# A nanobody against the ribonuclease P protein

The nanobody covered a surface of the Eubacteriales ribonuclease P protein component where a helix lies beside a β-sheet, presenting tyrosine and isoleucine among serines and lysines. Nothing was tested at the bench: all structures and effects on binding were computed predictions.

Target sequence: MERLKKNYQYQYVYKNGVSASDKYFTVIAAKSGGGPRFGFSVSKKYGKAVARNRLRRRLKECCRLLSPCIRAGFAFVVIPHAPAEDFSEIKKSLTALFKRHKAWIGEECES

Starting nanobody: DVQLVESGGGLVQPGGSLRLSCAASESISGIPRLAWYRQGPGEQRELVAVIVGRFFDDYADSVKGRFTISRDNAKNMVYLLMSNLRPEDTAVYYCNRDPPNPWGQGTQVTVSS

Predicted structure:
């Protein structure tokens, strides 16, 4: 799974991207060569450092699992805005958001 | 399309403060992402600040720690509070939502002694 590493990559997605949101997340998606690439922006207002780091790890794992089903040519920033502790709910939410971005490529990935 | 009208620009001394306002033609409560941009003389339009939902905000490195974006959904307004202004902050400032959406006229900020 490719990651956004530097601030200018995040700023590119903020500047050029289109947002989709649900109860748990906003996913901003921008056209970008290669990829898919993923960034994770967890606000300090979300919670304490331990909780933020746990969520970040779960989001990374979820996007790693979904990555084979996501179209190349996109960079994404995932922004949580409500508590989401159940991995299956995270996976369901992110899958729906990637589909709304028209970034989902595989029926075999929809189990 | 959402029409966005920027205001609050002006001439300010280095180190000064200014608050920009952005009035939207439609309710912004359903708009997940709003942002401020600027374009200096001979430069490309650049992202300055973004607000996503109620509490996530992020900033270009050049303004981090000096600028604050906020939104007031009840008043249908987006704001940019600028402090410790520098000559390089001189630009026309715009607010907008996700592209595509028309740009407003912008509001000129000039930082000069």

The binder's CDR2 loop lay across target Y14 on the helix and I79 on the sheet. CDR1 reached target I28, CDR3 met V18 and S19, and the framework rested along the helix. Each candidate carried one replacement and was compared with the reference, the best design up to that point.

## CDR2 between helix and sheet

The first replacement, F56I, changed a binder ring that lay against target Y14, S41, S43 and I79. The candidate was far inferior by the score. It could not be placed reliably on the target, suggesting that a smaller, branched side chain could not fill the space of the flat ring.

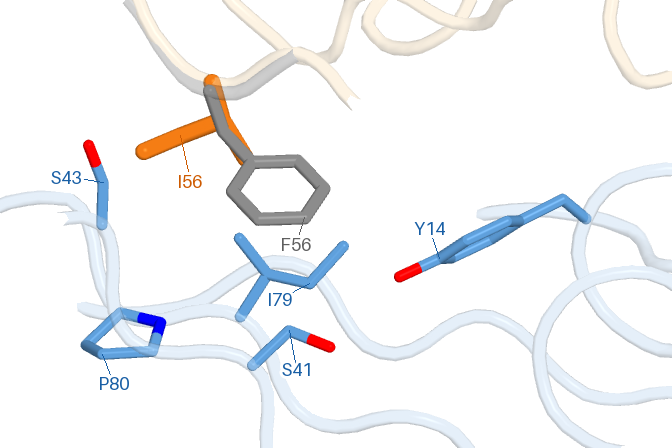
F56I laid onto the reference pose, with the old side chain gray, the new one orange and target Y14, S41, S43, I79 and P80 blue. Throughout, dashed lines are the polar contacts of just the one model drawn; some don't hold up in repeat predictions, and the text doesn't count them.

Binder V52, which touched target T26 and I79, was changed in V52E. By the score, this was far inferior to the reference. No dependable binding mode emerged, perhaps because a longer, charged side chain was hard to bury against isoleucine.

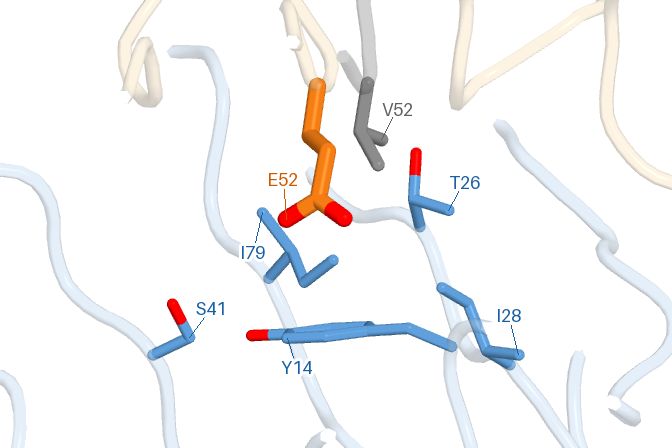
V52E with target Y14, T26, I28, S41 and I79.

V52P put proline at the same contact with target T26 and I79. It too proved far inferior, and its placement was uncertain. Proline is close to valine in size, but its ring may have distorted the CDR2 backbone.

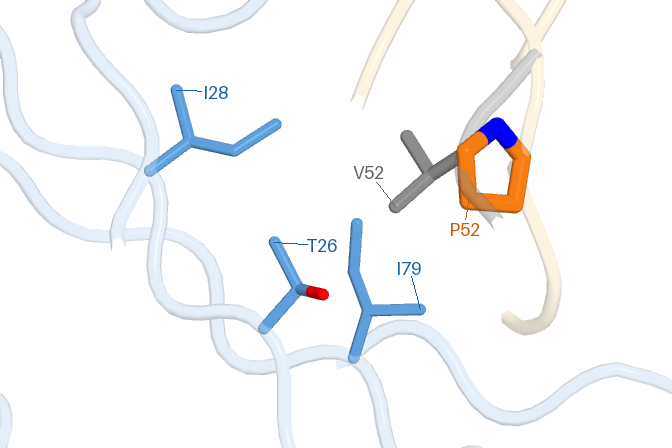
V52P laid onto the reference pose, beside target T26, I28 and I79.

D58E lengthened a binder side chain that leaned on target Y14 and hydrogen-bonded to it. The score was essentially unchanged, and the starting design remained the reference. Glutamate kept the packing without the hydrogen bond, which therefore seemed to contribute little.

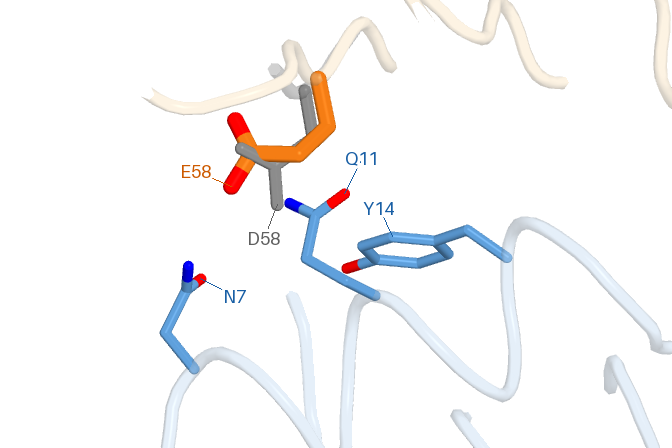
D58E with target N7, Q11 and Y14.

In F55L, leucine replaced a binder ring that rested on target K45. This candidate was superior by the score and became the reference. L55 still touched K45, reached target H81 and formed a hydrogen bond from its own backbone to target S43, while binder P32 gained contact with target S21. The smaller side chain probably let the loop settle closer.

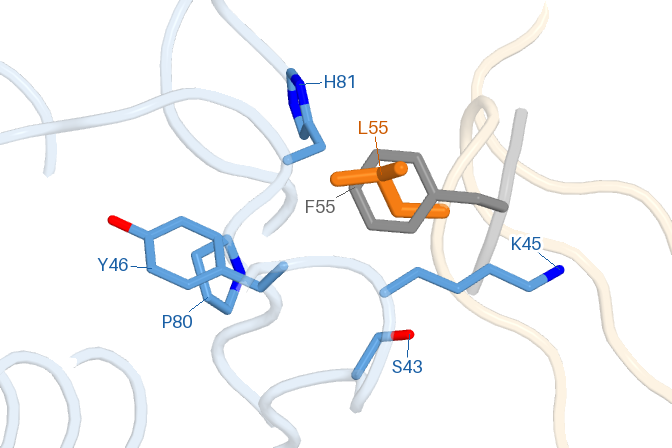
F55L with target S43, K45, Y46, P80 and H81.

## CDR3 and CDR1 along the sheet

P100R changed a CDR3 proline that had no consistent contact with the target. The result was superior, so the replacement was carried forward. R100 lay against target V18, binder R33 reached target S19, and binder Y37 touched target K15 and hydrogen-bonded to its backbone. Binder D98 stopped packing against S19 but kept its hydrogen bonds there. Either the long arginine stem or the release of proline's constraint could have improved the fit.

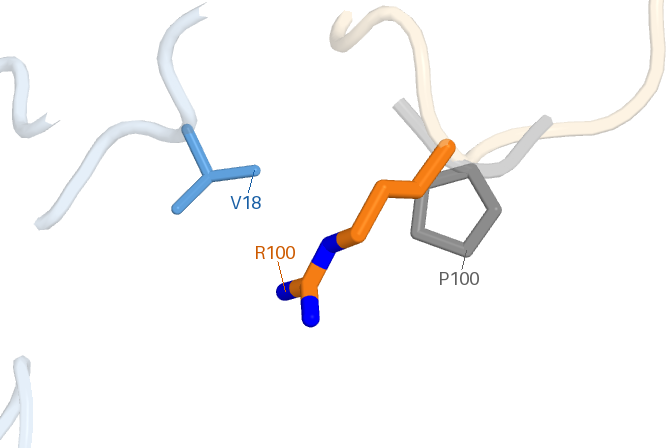
P100R beside target V18.

In CDR1, P32S replaced the proline resting on target S21. The score rated this candidate superior, and it became the reference, now carrying F55L, P100R and P32S. Serine traded the S21 contact for a hydrogen bond to target T26. A small hydroxyl group plausibly suited this polar stretch of sheet.

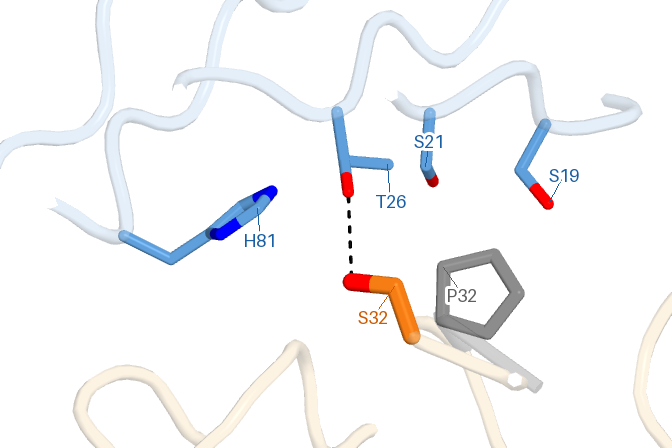
P32S with target S19, S21, T26 and H81.

## The helix and its adjoining loop

Binder Y59 hydrogen-bonded to target Q11 through its own backbone. The Y59H candidate came out about level with the reference and was not kept. H59 only grazed Q11, but binder D58 gained a hydrogen bond to that residue, possibly compensating.

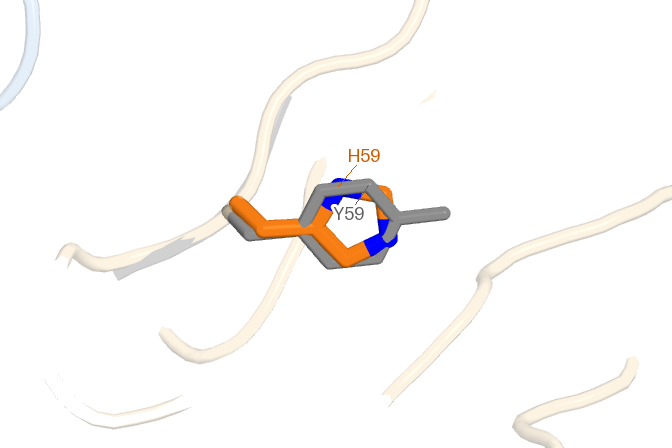
Y59H, with no target residue near enough to draw.

D58F placed a ring where the binder's aspartate, by this stage, only packed against target Y14. It was inferior by the score. F58 touched target Q11 and Y14, but binder V50 lost Y14 and binder Y59 lost its backbone bond to Q11. Since glutamate had been tolerated, the bulkier ring probably displaced its neighbours.

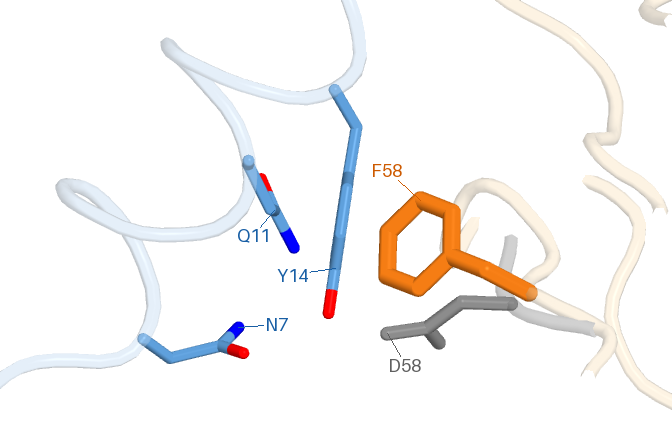
D58F with target N7, Q11 and Y14.

P99N replaced a CDR3 proline that sat against target N16 and G17 at the helix's end. The candidate was inferior to the reference. Asparagine instead hydrogen-bonded to the backbone of target K15, and binder R100 lost target V18. Proline's shape and rigidity may have been worth more than the new bond.

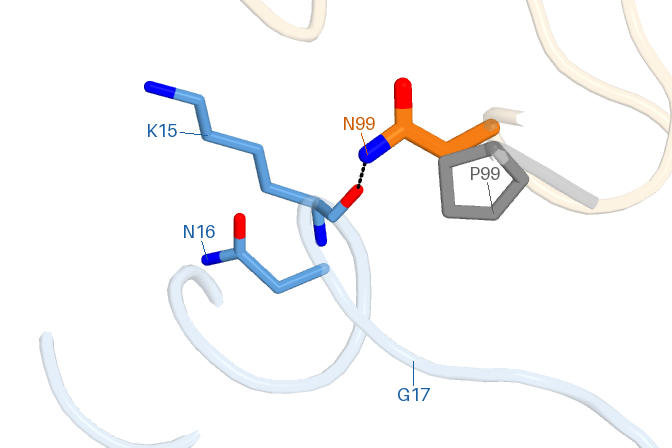
P99N with target K15, N16 and G17.

Y59W enlarged the binder residue whose backbone bonded to target Q11. By the score, the replacement was inferior. That bond persisted, and the contacts offered no explanation for the decline.

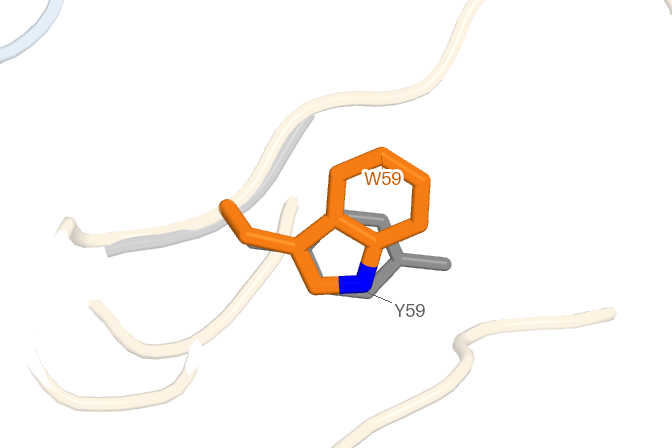
Y59W, with no target residue within drawing distance.

P99E introduced an acid in place of the binder proline against target N16 and G17. This candidate was far inferior. Glutamate merely brushed target K15 and N16, while the hydrogen bonds from binder Y37 to K15 and from binder D98 to target S19 disappeared. Losing proline probably loosened CDR3, and the longer, charged side chain may have spread the disturbance further than asparagine did.

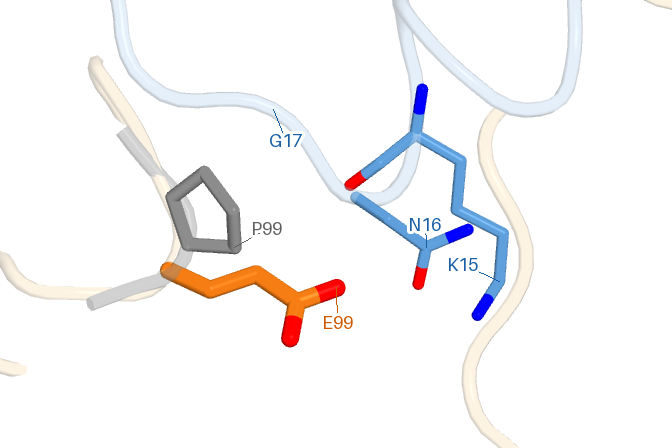
P99E with target K15, N16 and G17.

Y59T put a small side chain on the binder backbone that bonded to target Q11. The score hardly moved, and the reference stood. The backbone bond survived, and binder D58 also bonded to Q11. An aromatic ring appeared unnecessary here.

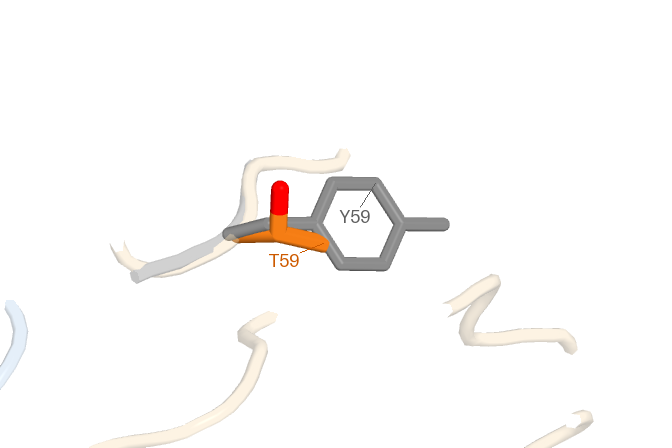
Y59T, with no target residue close enough to show.

## The sheet face and its edge

Binder R33 touched target S19 and I28 and hydrogen-bonded to the backbone of target Y14. Its replacement in R33I was inferior by the score. Isoleucine kept the packing but not the bond. Binder D98 lost its bonds to S19, and binder L55 lost a contact it had acquired with target Y46. New hydrogen bonds from binder S32 to target S21 and from the binder's R45 backbone to target K15 apparently did not make up for a short, branched side chain.

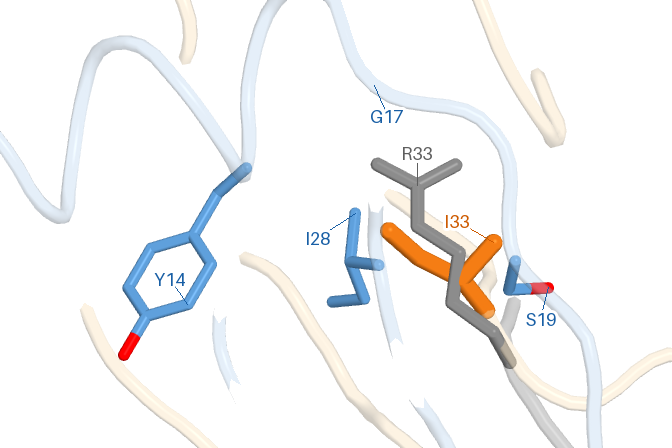
R33I with target Y14, G17, S19 and I28.

F56I was tried again on the current reference, where the binder's ring still met target Y14, S41, S43 and I79. Once more it was far inferior, with no trustworthy placement. The gains elsewhere had evidently not made the ring dispensable.

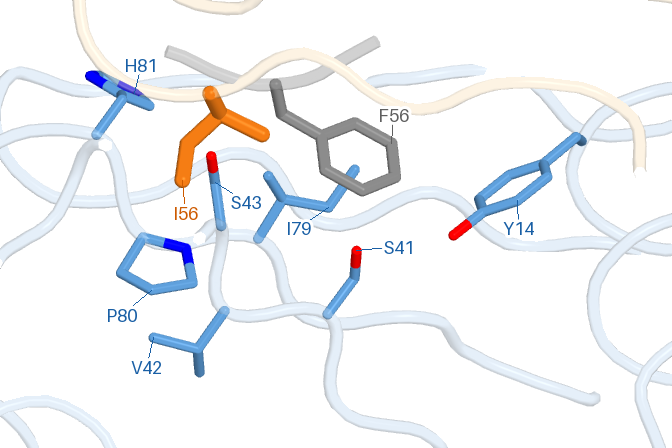
F56I with target Y14, S41, V42, S43, I79, P80 and H81.

D98S shortened the CDR3 residue that touched target V18 and hydrogen-bonded to the backbone and side chain of target S19. The score marked it inferior. Serine made only glancing contact with target G17 and V18, probably lacking the reach and acceptor oxygens of the carboxylate.

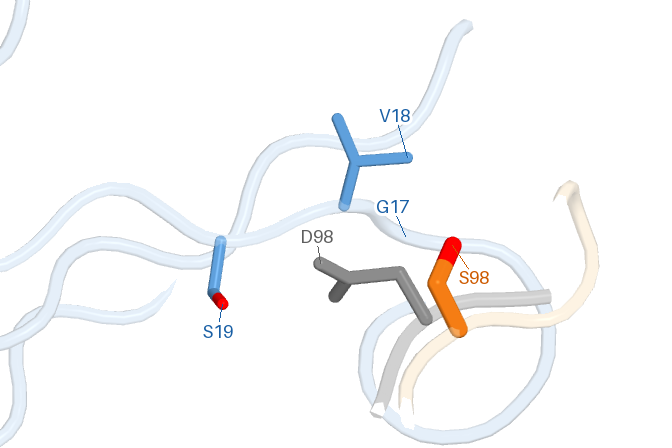
D98S with target G17, V18 and S19.

V52L enlarged the binder's nonpolar contact with target T26 and I79. The candidate was far inferior and had no reliably predicted pose. Together with glutamate and proline, this suggested a site that required valine's shape as well as its nonpolar character.

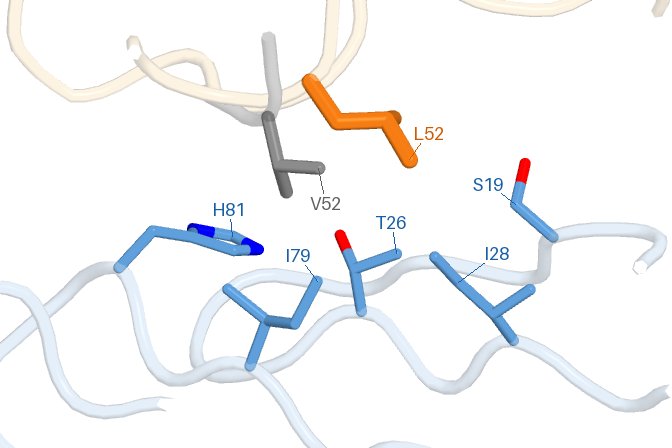
V52L with target S19, T26, I28, I79 and H81.

R33M removed the charge from the binder residue that touched target S19 and I28 and bonded to the Y14 backbone. It was about equal by the score and was not adopted. Methionine kept the packing and added target V18, and the binder's R45 backbone bonded to target K15. The Y14 bond was lost, as were binder D98's bonds to S19 and binder P99's contact with target G17. Isoleucine had lost those same bonds, so methionine's longer, flexible chain may explain the difference.

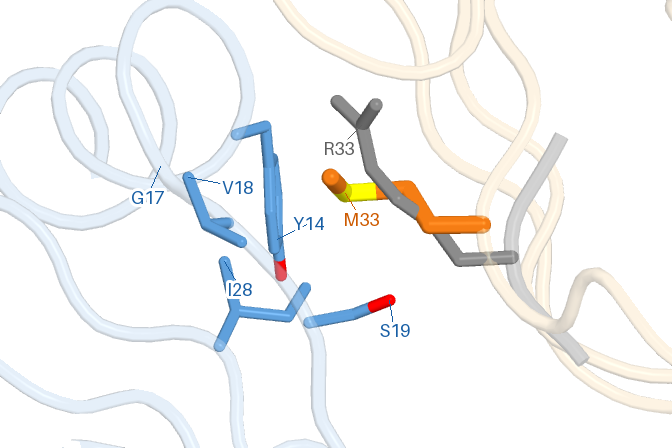
R33M with target Y14, G17, V18, S19 and I28.

## The whole interface

The best design combined P32S, F55L and P100R. It was far superior to the starting nanobody by the score, and its interface was predicted with confidence.

Final nanobody: DVQLVESGGGLVQPGGSLRLSCAASESISGISRLAWYRQGPGEQRELVAVIVGRLFDDYADSVKGRFTISRDNAKNMVYLLMSNLRPEDTAVYYCNRDPRNPWGQGTQVTVSS

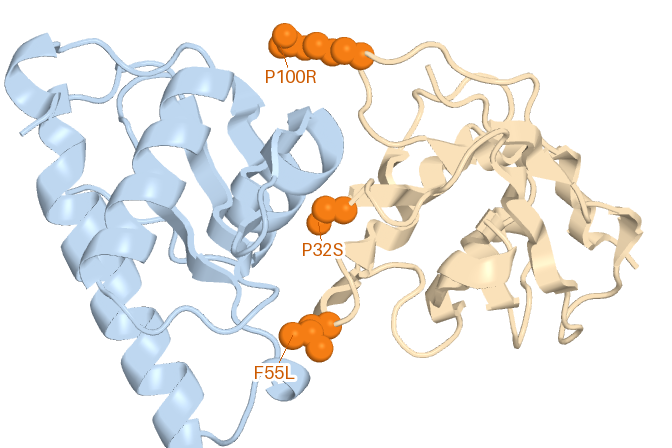
The final complex, with the target pale blue, the binder pale orange and the side chains from P32S, F55L and P100R as orange spheres.

For this target, the predictions favored a closely fitted CDR2 core, with phenylalanine at binder position 56 against target Y14 and I79, and valine at 52 against target T26 and I79. Around that core they favored leucine at 55 near target K45 and H81, serine at 32 bonding to target T26, and arginine at 100 against target V18.

They also favored keeping binder P99 at the end of the target helix, binder D98 facing target S19, and a long, flexible side chain such as arginine or methionine at 33 over target I28. Binder position 58 tolerated either acid, and 59, which acted through its backbone, tolerated histidine or threonine. The predictions argued against reshaping 52 or 56, adding bulky rings as in D58F and Y59W, shortening 33 or 98, and replacing proline 99, especially with glutamate.